# Side-chain choices in a nanobody against an ABM domain protein

The target, an ABM domain-containing protein from Pseudomonadota, has the sequence: MILRIWRARSIGAGVERYGRHFQDRVVPDLRGRPGFLGATLSRRSVGDATELMVETRWASLDAIRAFAGEAAEAAVVEPEAREVLIDYDERVAHYEIVTEADAAPRAE

The starting binder, a nanobody (VHH), has the sequence: QVQLQESGGGLVQAGGSLRLSCAASGSVTSNNAMGWYRQAPGKQREFVAISLALGTQYAGSVKGRFTISRDNAKNTVYLQMNSLEPEDTAVYYCNVSKNFKFYWGQGTQVTVSA

Here is the predicted structure of the unmutated complex.
């Protein structure tokens, strides 16, 4: 499984506007794609800005290439995002997931 | 590295206009947000206007009076300030966002007299 990580920054109402873009365009586009396993949008404060992180989980790098094309490490940044973000990764990070653990073990 | 040089500040009567300029050096591109913040005496620095990769945003207090524009060939952002009020008196700082950092100019003083 592969974790794909993209970071951005916004000011003012930009975080709420990006959140709507994420829900209205990014998530629907990802649903139904072979090998897509899930997504999370997270935020933190950094000075006067809000930093955003989009994590998507994929079954394989091949699934990512089918979504993102031959330049899989290049970020796909849609015009709606460019209208609200002050900064963002132009290249994403991919991580192979080695181990996951739940908060509690399953019962026998 | 990014260096910023503001110009165009000065003294103007209420109702007047000024145009600020900020030239960026270094590897700034049209994808890097460039904008203006201001700081009045005894107050915190506040957002004024920003030119994003696409589009612009304004603080509510300046919307309709101030216009930000950008010349990407010159790596220069402009702030046209119309209908100036004494409350607009401040040091105006140019800002660039690049590689998840803010870069600031030295500031240019704008003084609006009654």
């Amino acid at each position: 499984m592969i974790l794909r990580i993209w970071r951005a920054r916004s000011i003012g109402a930009g975080v709420e506007r990006y959140g709507r873009h994420f829900q209205d365009r990014v998530v629907p586009d990802l649903r139904g794609r072979p090998g897509f396993l899930g997504a999370t949008l997270s935020r933190r404060s950094v000075g006067d800005a809000t930093e955003l992180m989009v994590e998507t989980r994929w079954a394989s790098l091949d699934a990512i290439r089918a979504f993102a094309g031959e330049a899989a490490e290049a970020a796909v940044v849609e015009p709606e995002a460019r209208e609200v973000l002050i900064d963002y990764d132009e290249r994403v990070a991919h991580y192979e997931i080695v181990t996951e653990a739940d908060a509690a073990p399953r019962a026998e | 590295q990014v260096q910023l040089q503001e110009s165009g500040g000065g003294l103007v009567q209420a109702g007047g206009s000024l145009r600020l300029s900020c030239a960026a050096s270094g590897s700034v591109t049209s994808n890097n947000a460039m904008g203006w913040y201001r700081q009045a005496p005894g107050k915190q620095r506040e957002f004024v206007a920003i030119s994003l990769a696409l589009g612009t945003q304004y603080a509510g207090s300046v919307k309709g009076r101030f216009t930000i524009s950008r010349d990407n060939a010159k790596n220069t952002v402009y702030l046209q300030m119309n209908s100036l009020e004494p409350e607009d008196t401040a040091v105006y700082y140019c800002n660039v966002s690049k590689n998840f950092k803010f870069y600031w100019g030295q500031g240019t003083q704008v003084t609006v007299s009654a």

Residues are numbered sequentially along each chain, not by an antibody scheme. The site combines target strand residues R7 to R9 and I86 to Y88, loop residue I11, and a helical patch containing P79, R82, E83 and V84. The nanobody's CDR3 loop lies against the strands, CDR2 reaches the helix, and all three CDRs meet around target I86.

All effects on binding are estimates from computed structures, and none has been tested experimentally. Each variant is made from, and compared with, the reference: the best design so far.

## 1. S97F

If the binder undergoes S97F, its complex with the target is predicted to form far less readily. In CDR3, S97 rests against target I86 and hydrogen-bonds to target D87. The phenylalanine variant cannot be placed reliably, so its contacts are unknown. The ring may simply be too large for the space serine occupies. The starting design remains the reference.

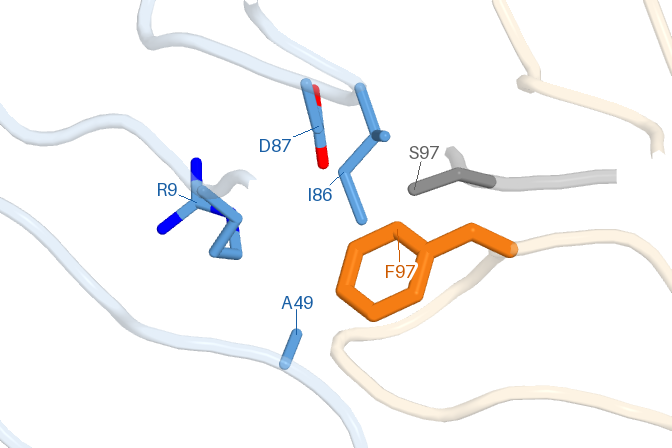
S97F near target R9, A49, I86 and D87, with the old side chain gray, the new one orange and target residues blue. Here and below, any dashes link polar atoms that lie close in one sampled model; the description keeps to bonds found in a majority of the models.

## 2. A33G

With A33G in place, predicted binding stays about level. Removing this CDR1 methyl group replaces packing against target I86 with a hydrogen bond between the two backbones. Binder N31 also gains hydrogen bonds to target Y88 and E90. These gains may offset the lost packing and glycine's flexibility. The reference keeps A33.

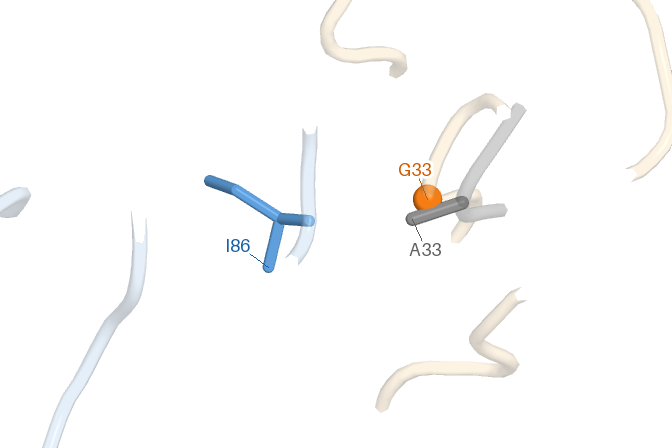
A33G beside target I86.

## 3. I50D

I50D is worth a look, because it is predicted to impair binding. Both side chains at this CDR2 position touch target I11, so the contact alone does not explain the decline. A likely cause is the cost of stripping water from a carboxylate beside a nonpolar partner. I50 is retained.

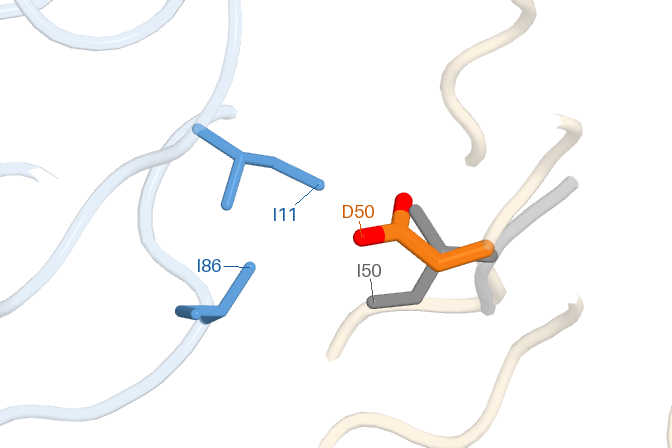
I50D with target I11 and I86.

## 4. F100W

Under F100W, modeled affinity goes down. In CDR3, F100 lies across target R7 to R9 and D87 to D89, and its backbone hydrogen-bonds to R9 and D87. Tryptophan reaches target E51 but loses those bonds and the D89 contact. Backbone hydrogen bonds from binder L54 and N99 also disappear, suggesting that the larger ring shifts the wider interface. F100 stays.

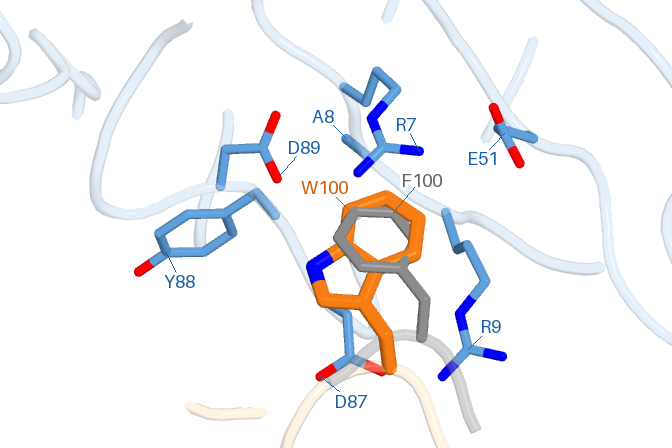
F100W among target R7 to R9, E51 and D87 to D89.

## 5. F102D

If the binder undergoes F102D, the complex is expected to form more readily. This CDR3 position trades nonpolar contact with target A49 and I86 for a salt bridge with target R9, while binder Y37 gains contact with target D48. The charge pair appears to outweigh several losses, including the contacts of binder S97 and the backbone hydrogen bond of binder L54. This variant becomes the reference.

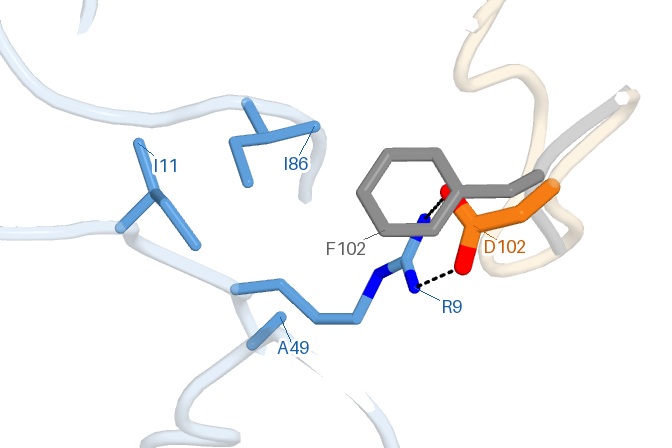
F102D with target R9, I11, A49 and I86.

## 6. F100R

With F100R in place, predicted binding falls sharply. Arginine forms salt bridges with target E51 and D89 and keeps the backbone hydrogen bond to target D87, but it no longer touches target A8 or Y88. The new charge pairs apparently cannot replace the fit of a phenyl ring across the strands. The mutation is discarded.

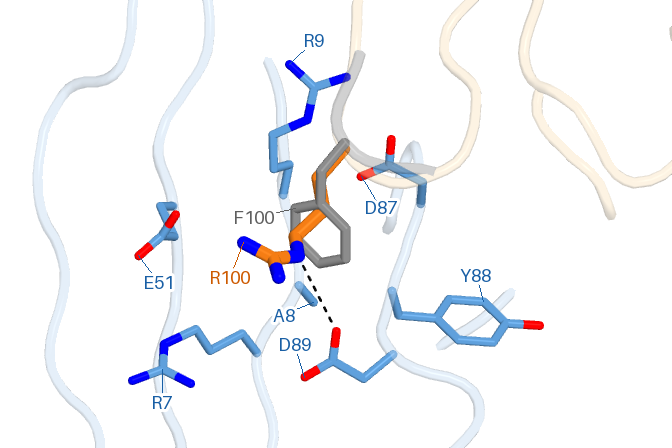
F100R among target R7 to R9, E51 and D87 to D89.

## 7. L54R

L54R is worth a look, because it hardly moves predicted binding. In CDR2, leucine lies against P79, R82 and E83 of the target helix. Arginine loses P79 but keeps the others, perhaps through its aliphatic stem, and binder Q57 gains a hydrogen bond to the backbone of target I11. The reference keeps L54.

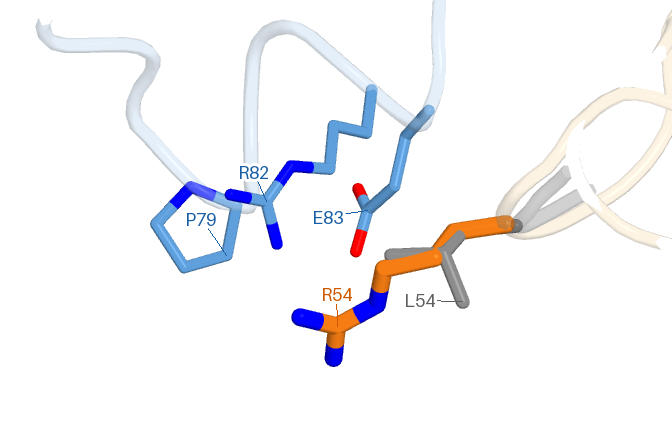
L54R beside target P79, R82 and E83.

## 8. A53E

Under A53E, computed affinity goes up. Alanine at this CDR2 position only grazes target R82. Glutamate lies against that arginine, forms a salt bridge with it and hydrogen-bonds to target Y88. Binder L54 also regains its backbone hydrogen bond with R82. The longer, acidic side chain seems to reach partners that alanine leaves unused. The reference is now A53E+F102D.

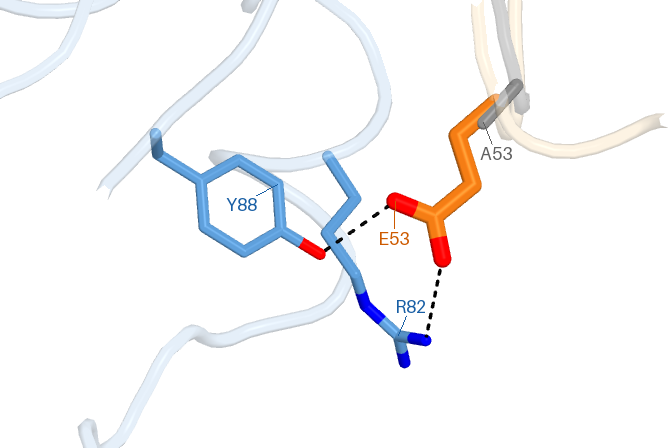
A53E with target R82 and Y88.

## 9. F100R

If this new reference undergoes F100R, the complex is again predicted to form far less readily. Salt bridges with target E51 and D89 come at the expense of contact with target A8 and Y88, as before. Here the arginine also sits close to target R7, where like charges may repel. F100 is kept.

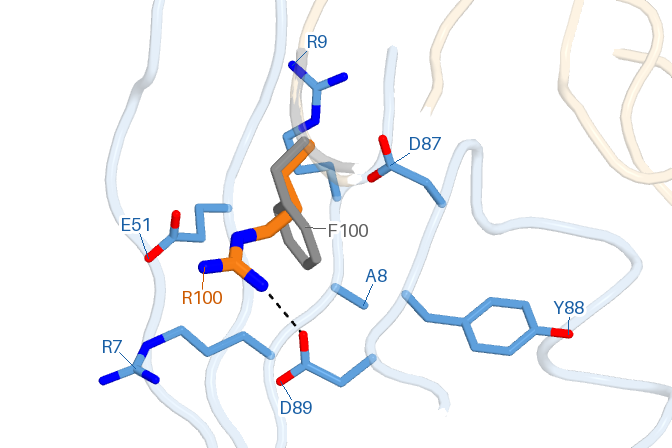
F100R with target R7 to R9, E51 and D87 to D89.

## 10. Q57L

With Q57L in place, predicted binding rises. In CDR2, glutamine hydrogen-bonds to the backbone of target G14, whereas leucine nestles against that residue. Glycine has no side chain and allows a close approach, so nonpolar cover may be worth more here than a hydrogen bond that water could also supply. The reference becomes A53E+Q57L+F102D.

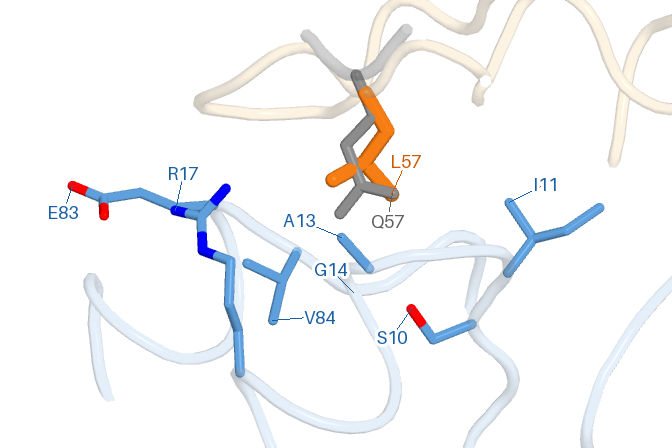
Q57L near target S10, I11, A13, G14, R17, E83 and V84.

## 11. K98R

K98R is of interest because it leaves modeled binding essentially unchanged. Both lysine and arginine at this CDR3 position make only glancing contact with target D87. The mutation preserves the positive charge and creates no salt bridge, which is consistent with the neutral result. It is not carried forward.

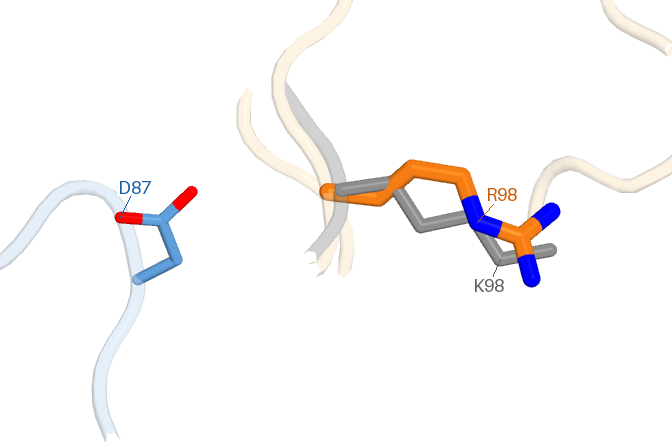
K98R near target D87.

## 12. N99D

Under N99D, predicted affinity holds steady. This CDR3 residue only brushes target D87 before and after, while binder F100 gains packing against D87. Neighboring carboxylates can repel, but the contact here is probably too marginal to matter. The reference keeps N99.

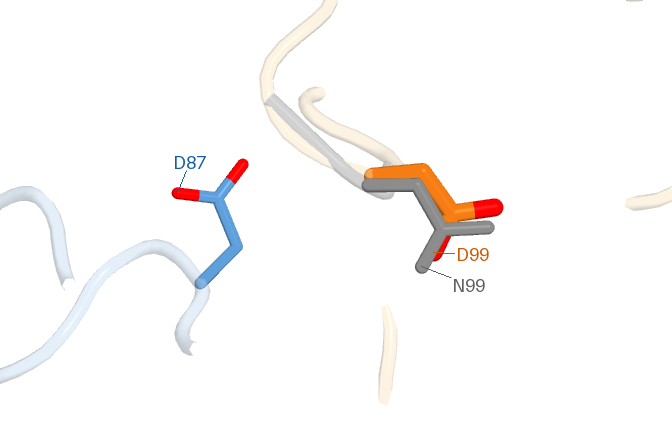
N99D near target D87.

## 13. L52I

If the binder undergoes L52I, the complex is expected to form less readily. In CDR2, leucine sits against target V84, L85 and I86. Isoleucine keeps these partners and adds target E83, so the contacts do not account for the loss. Branching closer to the backbone may suit the local shape less well. L52 stays.

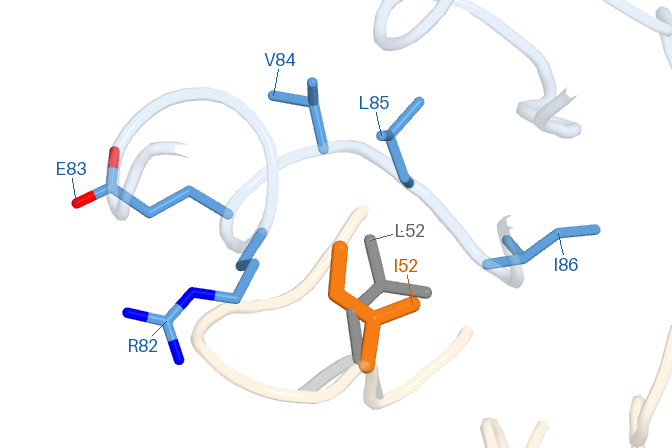
L52I beside target R82 to I86.

## 14. D102L

With D102L in place, computed binding falls. Leucine touches target D48 but cannot keep the salt bridge with target R9. Binder Y37, I50 and S97 all gain contacts without making up the difference. Since aspartate fares better than both phenylalanine and leucine, its charge is probably what counts. D102 is retained.

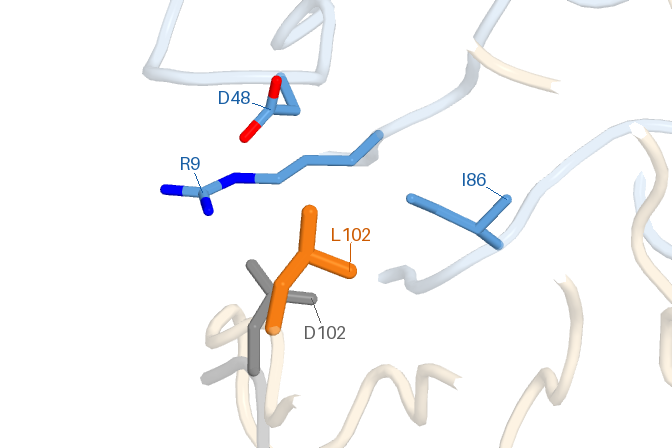
D102L with target R9, D48 and I86.

## 15. A33V

A33V deserves attention because it impairs predicted binding. Valine still touches target I86, but binder I50 loses contact with I86 and binder L52 with target L85. New contacts from binder F47 and F100 do not compensate. The added bulk plausibly nudges CDR2 away from the target. The reference keeps alanine.

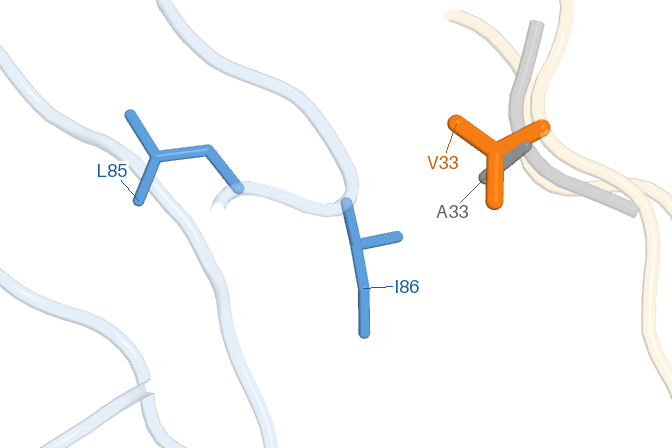
A33V beside target L85 and I86.

## 16. A33S

Under A33S, modeled affinity holds steady. Serine preserves the contact with target I86 and adds a hydrogen bond to its backbone, which may only repay the cost of removing water from the hydroxyl. Together with glycine and valine, this suggests that size matters more than polarity at position 33. The reference is unchanged.

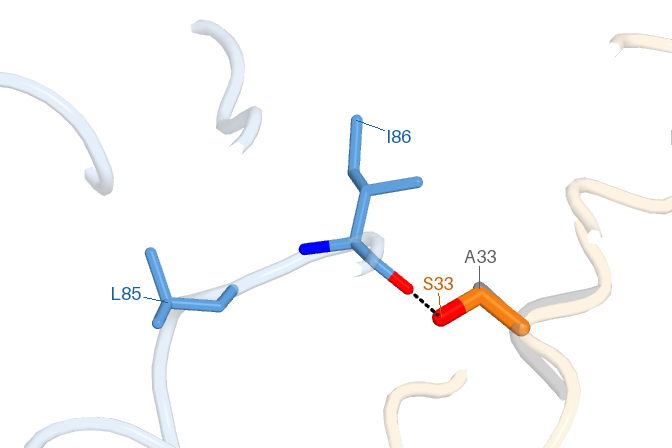
A33S beside target L85 and I86.

## The resulting design

The best design is A53E+Q57L+F102D. It is predicted to bind far better than the starting nanobody, and its interface is modeled with confidence.

Its sequence is: QVQLQESGGGLVQAGGSLRLSCAASGSVTSNNAMGWYRQAPGKQREFVAISLELGTLYAGSVKGRFTISRDNAKNTVYLQMNSLEPEDTAVYYCNVSKNFKDYWGQGTQVTVSA

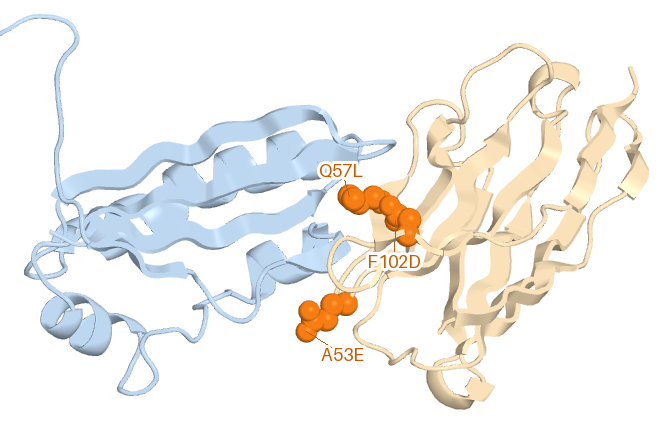
The whole final complex, with the target pale blue, the binder pale orange and the side chains of A53E+Q57L+F102D as orange spheres.

## What this target wants from a binder

The predictions favor a closely fitted nonpolar core. Binder A33, I50 and L52 gather around target I86, F100 spans the target strands, and framework residues Y37 and F47 cover target I11. Binder position 33 should stay small, 50 does better nonpolar, 52 prefers leucine to isoleucine, and 100 prefers phenylalanine to tryptophan or arginine. Leucine at 57 extends the packing to target G14.

Around this core, the predictions favor acidic side chains that reach the target's arginines: binder E53 pairs with R82, and binder D102 with R9. Framework R45 adds a salt bridge with target D48. Binder positions 54, 98 and 99 tolerate the mutations tried but gain nothing from them.

The changes to avoid in the binder are added bulk at 33 or 97, a carboxylate at 50, a nonpolar residue at 102, and the exchange of the ring at 100 for a positive charge, even one that forms new salt bridges.